# Shaping a minibinder against a Sphingomonas PIN domain nuclease

A tryptophan dominates the binding site on this target, the PIN domain nuclease of a Sphingomonas toxin-antitoxin system. Its broad ring forms part of a hydrophobic surface bordered by charged side chains.

Target sequence: MRYLLDTHTLIWWWDQTDRLSPNVIAVLQSRESDVFVSAATAWELGTKFRFGKLPTLGARIETYGQSLVEDGFKPLDVRPDHGLRGGLLGGDHRDPFDRLLAAQALVEDLTVLTRDPEIGRFGCKVFW

Starting 63-residue minibinder: MRRRRRSRDFDEFYEKFMQYLILYLSGMMTGSQIREFRRFLEDNEDLLSDYFDYWDEELEEEQ

This is the structural model for those sequences.
């Protein structure tokens, strides 16, 4: 199965795993799972860190690429077709990061690992 | 929870931020567009910070 993390799922995996469901933990620990992390999540983390909103994650952010490799997570670039699909999605959900993740999930046929069911309203598959 | 007033400035910020962010992350910006995006973020740091707080609070909202 091929999965895409939302940003909070990655934060909780690194810092507060008790907020993850047992189902999500099983996915993230499985070597049979293909787990992707969007470049949009990387930008969001870096920006939130610069604003002081992620006080416990500095070491992970300083070695971000290595941290993903250690967890077995694959980076997912944002492509123009992801951007186009995101602009074409309907609905009034105003978080551009969630909209872009949903678009990537639809284009790449990924299931989003998220506690937020609102992302699924864009029509992508969600799991928690 | 306090409800902040949503202004036309925040709505205009959101629309431009979405457009800039998508182009930036997809590698479609020229050097001058990247400088324009950086200035936009610098000019709107309070709105960007509010944006992150707003969406984090909404995730925790009671049904």
């Amino acid at each position: 199965m091929r999965y895409l993390l939302d940003t909070h799922t990655l934060i909780w995996w690194w810092d507060q795993t008790d907020r993850l469901s047992p189902n999500v933990i099983a996915v993230l620990q499985s070597r049979e799972s293909d787990v992707f992390v969007s470049a949009a999540t990387a930008w969001e983390l870096g920006t939130k860190f610069r604003f002081g909103k992620l006080p416990t994650l500095g070491a992970r952010i300083e070695t971000y690429g290595q941290s993903l490799v250690e967890d077995g997570f694959k980076p997912l670039d944002v492509r123009p077709d992801h951007g186009l699909r995101g602009g074409l999605l309907g609905g009034d959900h105003r978080d551009p990061f969630d909209r872009l993740l949903a678009a990537q999930a639809l284009v790449e046929d990924l299931t989003v690992l998220t506690r937020d069911p609102e992302i699924g309203r864009f029509g992508c598959k969600v799991f928690w | 929870m306090r409800r902040r007033r949503r202004s036309r400035d925040f709505d205009e910020f959101y629309e431009k931020f979405m457009q800039y962010l998508i182009l930036y992350l997809s590698g479609m910006m020229t050097g001058s567009q990247i400088r324009e995006f950086r200035r936009f973020l610098e000019d709107n740091e309070d709105l960007l910070s509010d944006y992150f707080d707003y969406w984090d609070e909404e995730l925790e909202e009671e049904q």

All structures and binding outcomes here were computed, not measured in experiments.

The binder initially laid two helices across the target's Trp43, Pro96 and Phe97. Each variant carried one or two swaps in the binder and was compared with the baseline, the best design up to that point.

## Around Trp43 and the target's lysines

The first variant combined L25K and E60M. The binder's Leu25 had nestled against the target's Ala40, Trp43 and Val78, while its Glu60 only grazed the target's Arg19. Predicted affinity was lower, and the complex could not be modelled reliably. Putting a charge into a hydrophobic patch was the likeliest cause, although E60M may have contributed.

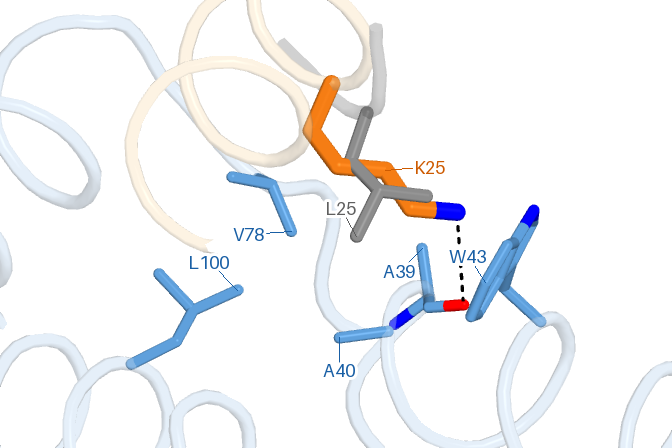
L25K beside the target's Ala40, Trp43, Val78 and Leu100, with the old side chain gray, the new one orange and target residues blue. In every panel, a dashed line is a polar contact in that particular model; the text counts only contacts that most of the models share.

Next came Y24F and D56I. The binder's Tyr24 had rested on the target's Trp43, and its Asp56 had formed a hydrogen bond to the target's His8 and a salt bridge to Lys48. The pair was predicted to be deleterious. No dependable structure emerged, but isoleucine cannot make either of aspartate's polar interactions, which may explain the loss.

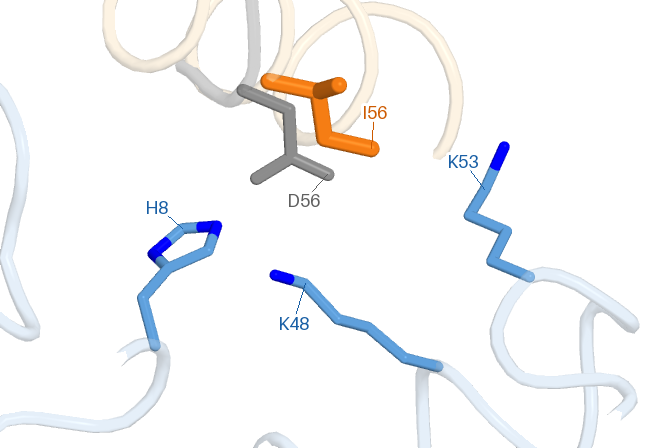
D56I, overlaid on the earlier design's pose, near the target's His8, Lys48 and Lys53.

F17Y and D53Q changed a phenylalanine lying against the target's Trp43, Pro96 and Phe97, and an aspartate paired with the target's Lys53. Together they were predicted to be neutral. The new tyrosine hydrogen-bonded to the target's Trp43 and stayed on Phe97, while the glutamine hydrogen-bonded to Lys53. These bonds may have offset the lost packing and salt bridge.

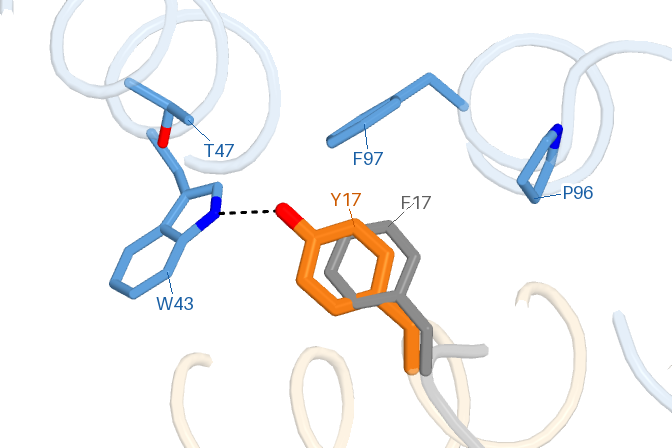
F17Y among the target's Trp43, Thr47, Pro96 and Phe97.

Y24I and D56Q again replaced the tyrosine on the target's Trp43 and the aspartate facing its His8 and Lys48. This variant ranked worse, and its placement on the target was uncertain. Glutamine is polar but uncharged, so a missing salt bridge was one plausible cause, and the missing aromatic ring another.

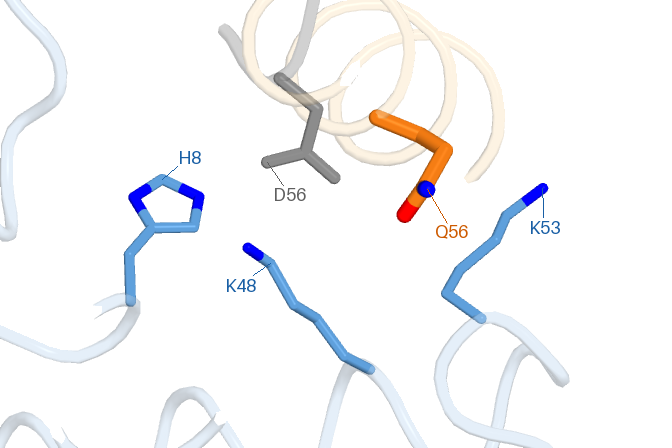
D56Q with the target's His8, Lys48 and Lys53.

F52L altered a ring surrounded by the target's Thr47, Lys48, Phe51, Lys53 and Phe97. Predicted affinity was essentially unchanged. Leucine reached the same neighbors, suggesting that this position needed hydrophobic bulk more than aromaticity.

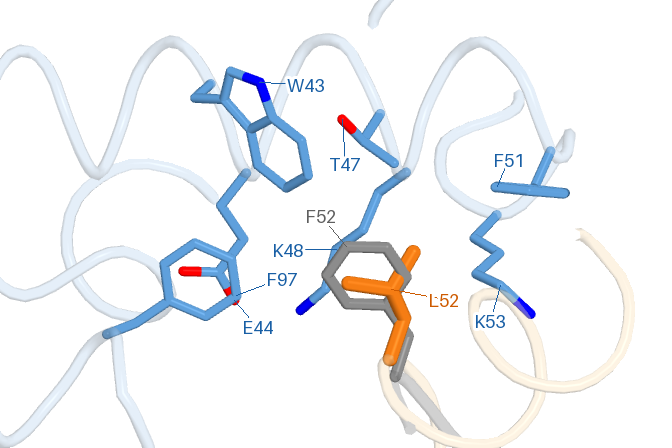
F52L amid the target's Thr47, Lys48, Phe51, Lys53 and Phe97.

## The edges near Arg19 and Pro80

E60D shortened the glutamate that brushed the target's Arg19. The variant ranked about level with the baseline. The aspartate formed a salt bridge with that arginine, and the binder's Leu59 gained contact with the target's Trp12. Salt bridges at an interface's edge often add little because water competes for both charges, and that may have applied here.

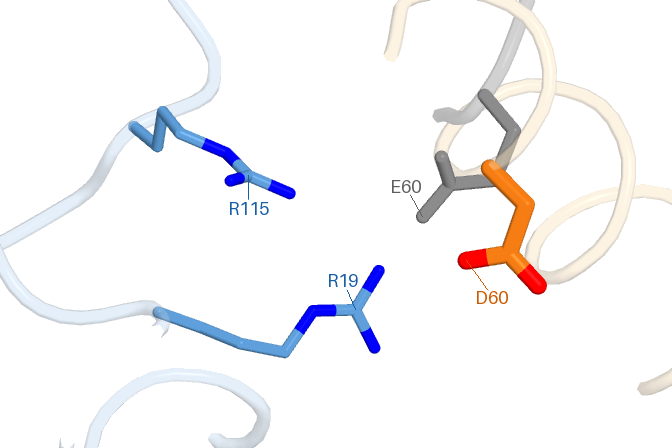
E60D near the target's Arg19 and Arg115.

Y24F was then paired with S26D. The tyrosine had leaned on the target's Trp43, while the serine lay just within reach of its Val78, Arg79 and Pro80. The swaps were predicted to destabilize the complex, and no trustworthy pose was available to show why. Every variant altering the binder's Tyr24 had lost ground, but always with a second swap that could have been responsible. The starting design remained the baseline.

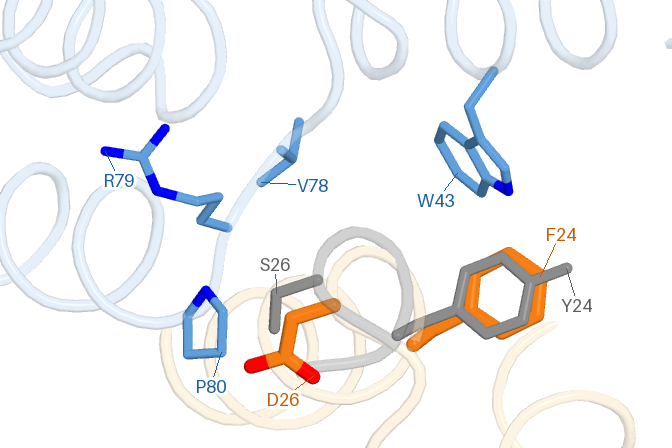
S26D and Y24F with the target's Trp43, Val78, Arg79 and Pro80.

## The Asp95 loop and the surrounding charges

W55L replaced a binder tryptophan that lay against the target's Arg94 and Asp95. Predicted affinity was higher, and this variant became the baseline. Leucine kept only the Asp95 contact. Elsewhere, the binder's Ser49 gained packing against the target's Phe51 and a backbone hydrogen bond to Lys53, although the binder's Tyr14 lost its hydrogen bond to the target's Arg94 backbone. The smaller side chain may have let the second helix settle more comfortably.

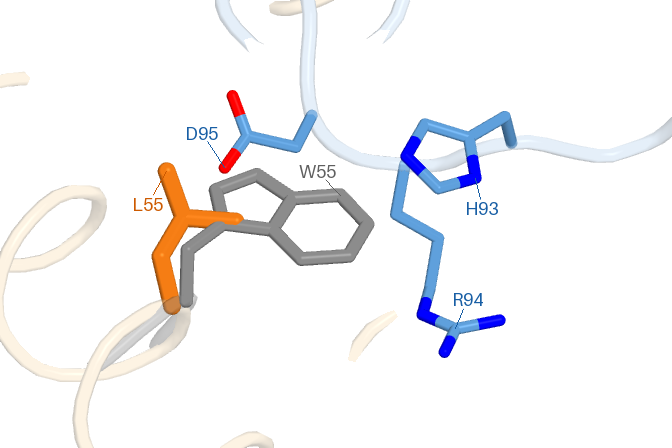
W55L beside the target's His93, Arg94 and Asp95.

D56S and E60R removed two acidic side chains. Asp56 had engaged the target's His8 and Lys48, and in this baseline the binder's Glu60 formed a salt bridge with the target's Arg19. The variant ranked far worse and gave no reliable bound structure. Losing both charge pairs while bringing one arginine near another was a probable cause.

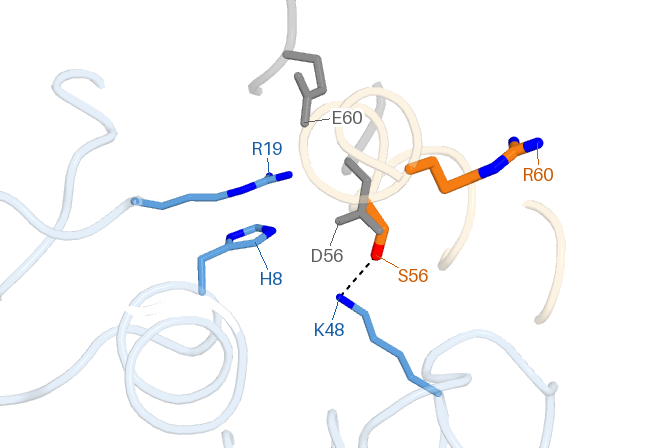
D56S and E60R with the target's His8, Arg19 and Lys48.

D53E and E60D changed the lengths of the acids paired with the target's Lys53 and Arg19, respectively. The combination was predicted to weaken binding. The binder's Glu53 kept its salt bridge, but Asp60 had no lasting partner, and Ser49 lost its hydrogen bonds to the target's Lys53. Since E60D alone had been neutral, the longer Glu53 may have disturbed that network, though the baseline had also changed in between.

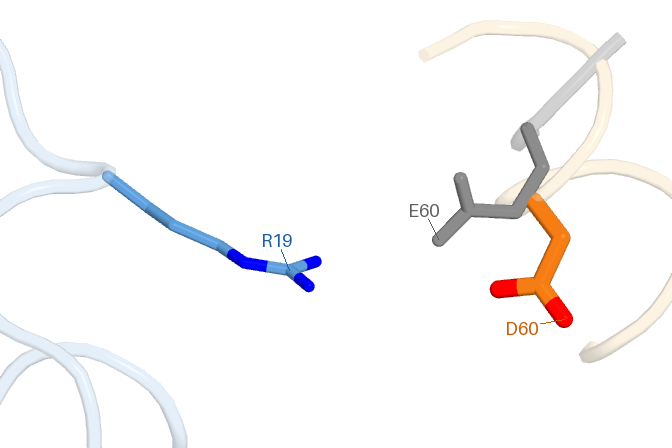
E60D and the target's Arg19.

## The surface around Pro96

M18A and E61K came next. The methionine had covered the target's Pro96 and Arg99, whereas the glutamate made no persistent contact. The pair was predicted to be beneficial, and both swaps were carried forward. Ala18 still touched the target's Pro96, the binder's Ile22 now reached that proline and Arg99, and its Tyr14 recovered the hydrogen bond to the target's backbone. Alanine may have made room for a closer fit, although the binder's Lys61, still without a partner, could have acted through its charge.

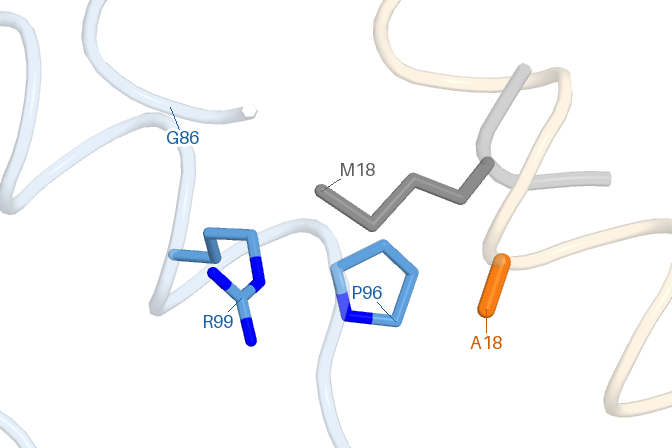
M18A near the target's Gly86, Pro96 and Arg99.

A18M and Y51F restored the methionine and removed a tyrosine hydroxyl, at two positions touching the target's Pro96. Predicted affinity fell. Met18 contacted the target's Arg94 and Pro96, and the new phenylalanine met Pro96 and Phe97, but the binder's Ile22 lost its hold on the proline. This fitted the idea that methionine crowded the first helix, without ruling out a cost from Y51F.

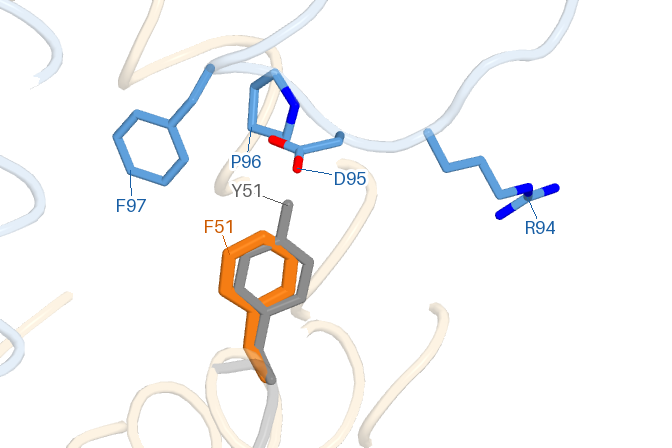
Y51F alongside the target's Arg94, Asp95, Pro96 and Phe97.

## The acidic cluster and neighboring Phe97

L59R and E62S replaced a leucine resting on the target's His8 and Trp12, and a glutamate close to the target's similarly charged Asp116. They were predicted to stabilize the complex and joined the baseline. Arg59 formed salt bridges with the target's Glu44 and Asp95, despite lying near its positive Lys48, and the new serine hydrogen-bonded to Asp116. Both swaps plausibly suited this acidic region, one adding attraction and the other relieving repulsion, but their contributions were not separated.

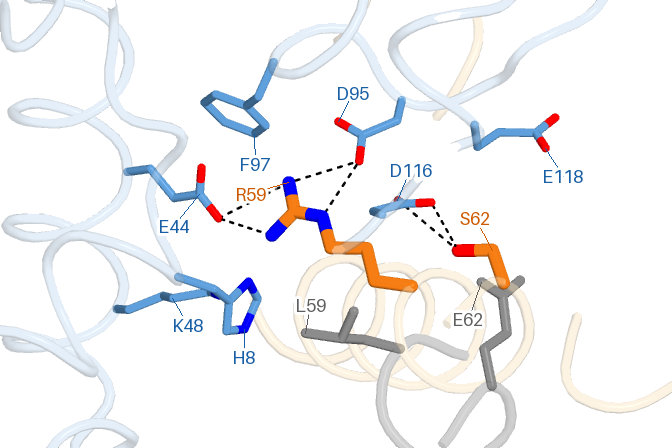
L59R and E62S with the target's His8, Glu44, Lys48, Asp95 and Asp116.

F52M and L55I followed. The phenylalanine had touched the target's Glu44, Thr47, Lys48, Phe51, Lys53 and Phe97, and the leucine had met its Asp95 and Phe97. This variant ranked better and became the baseline. Methionine gave up the target's Glu44 and Phe51 but reached Trp43, while isoleucine retained leucine's partners. The gain may have come from methionine's flexible reach, isoleucine's different branching, or both.

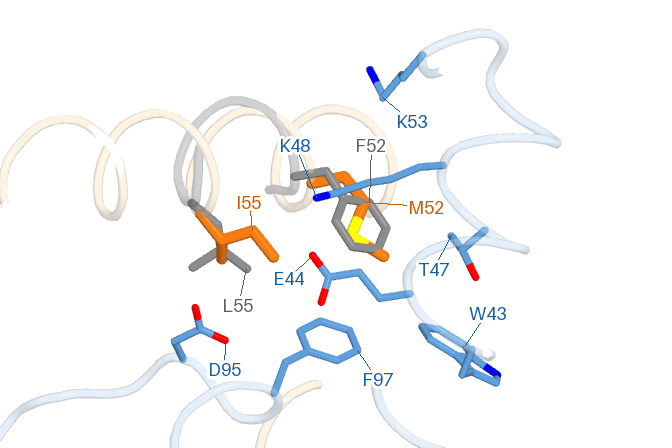
F52M and L55I among the target's Trp43, Thr47, Lys48, Asp95 and Phe97.

## The flanks at Arg50, Pro80 and Asp116

S32R and E45D changed a serine with no stable target contact and a glutamate that paired with the target's Arg50 and lay against its Phe51. The predicted effect was neutral. Aspartate preserved both interactions and the new arginine found no partner, which probably explained the lack of change. Neither swap was kept.

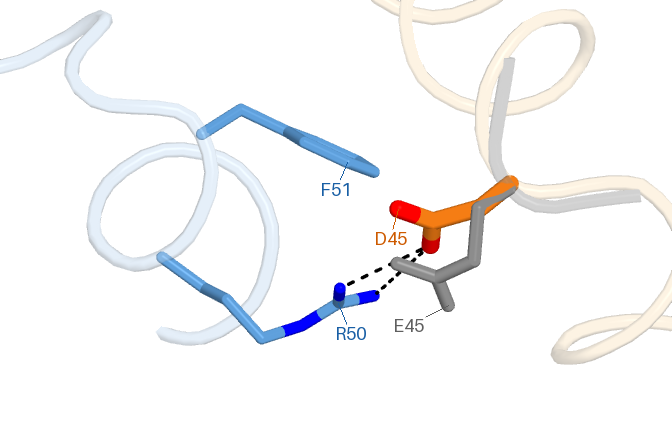
E45D beside the target's Arg50 and Phe51.

S26W and S62H replaced two serines. The first had skimmed the target's Val78, Arg79, Pro80 and Gly83, while the second hydrogen-bonded to its Asp116 and touched Glu118. Predicted affinity was much lower. Tryptophan made only glancing contact, and histidine lost the hydrogen bond. The binder's Ala18 and Ile22 also came away from the target's Pro96, and its Leu25 from the target's Leu100. The bulky ring may have shifted the first helix, compounding the lost bond.

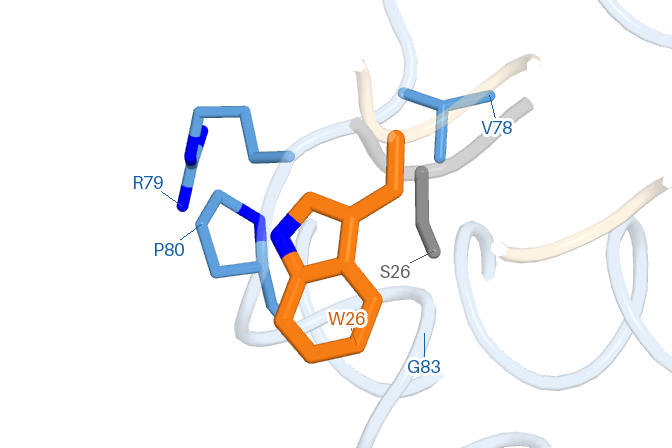
S26W near the target's Val78, Arg79, Pro80 and Gly83.

## The whole interface

The best design was the baseline established by F52M and L55I. It carried M18A, F52M, W55I, L59R, E61K and E62S relative to the start, ranked far better than the start, and had a confidently predicted interface.

Final sequence: MRRRRRSRDFDEFYEKFAQYLILYLSGMMTGSQIREFRRFLEDNEDLLSDYMDYIDEEREKSQ

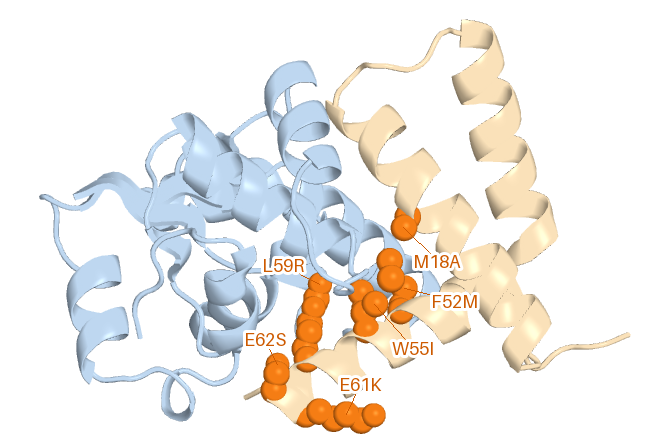
The final complex, with the target pale blue, the binder pale orange and side chains that differ from the start shown as orange spheres.

The predictions favored a hydrophobic core in which the binder's Phe17, Leu21, Ile22, Leu25, Leu41 and Met52 covered the surface around the target's Trp43, Pro96 and Phe97. Fit appeared to matter more than size: a medium aliphatic side chain was preferred to tryptophan at binder position 55, and the best design had small residues at 18 and 26.

Around that core, the predictions favored complementary charges. Acids at binder positions 45, 53 and 56 faced the target's Arg50, Lys53 and Lys48, respectively. An arginine at 59 met the target's Glu44, Asp95 and, in the final model, Asp98, while a small, neutral hydrogen-bonding residue at 62 suited its Asp116.

The warnings all came from paired swaps, so each is tentative. The predictions argued against putting a charge at binder position 25, replacing Tyr24, removing the acid at 56, or placing bulky side chains at 18, 26 and 62.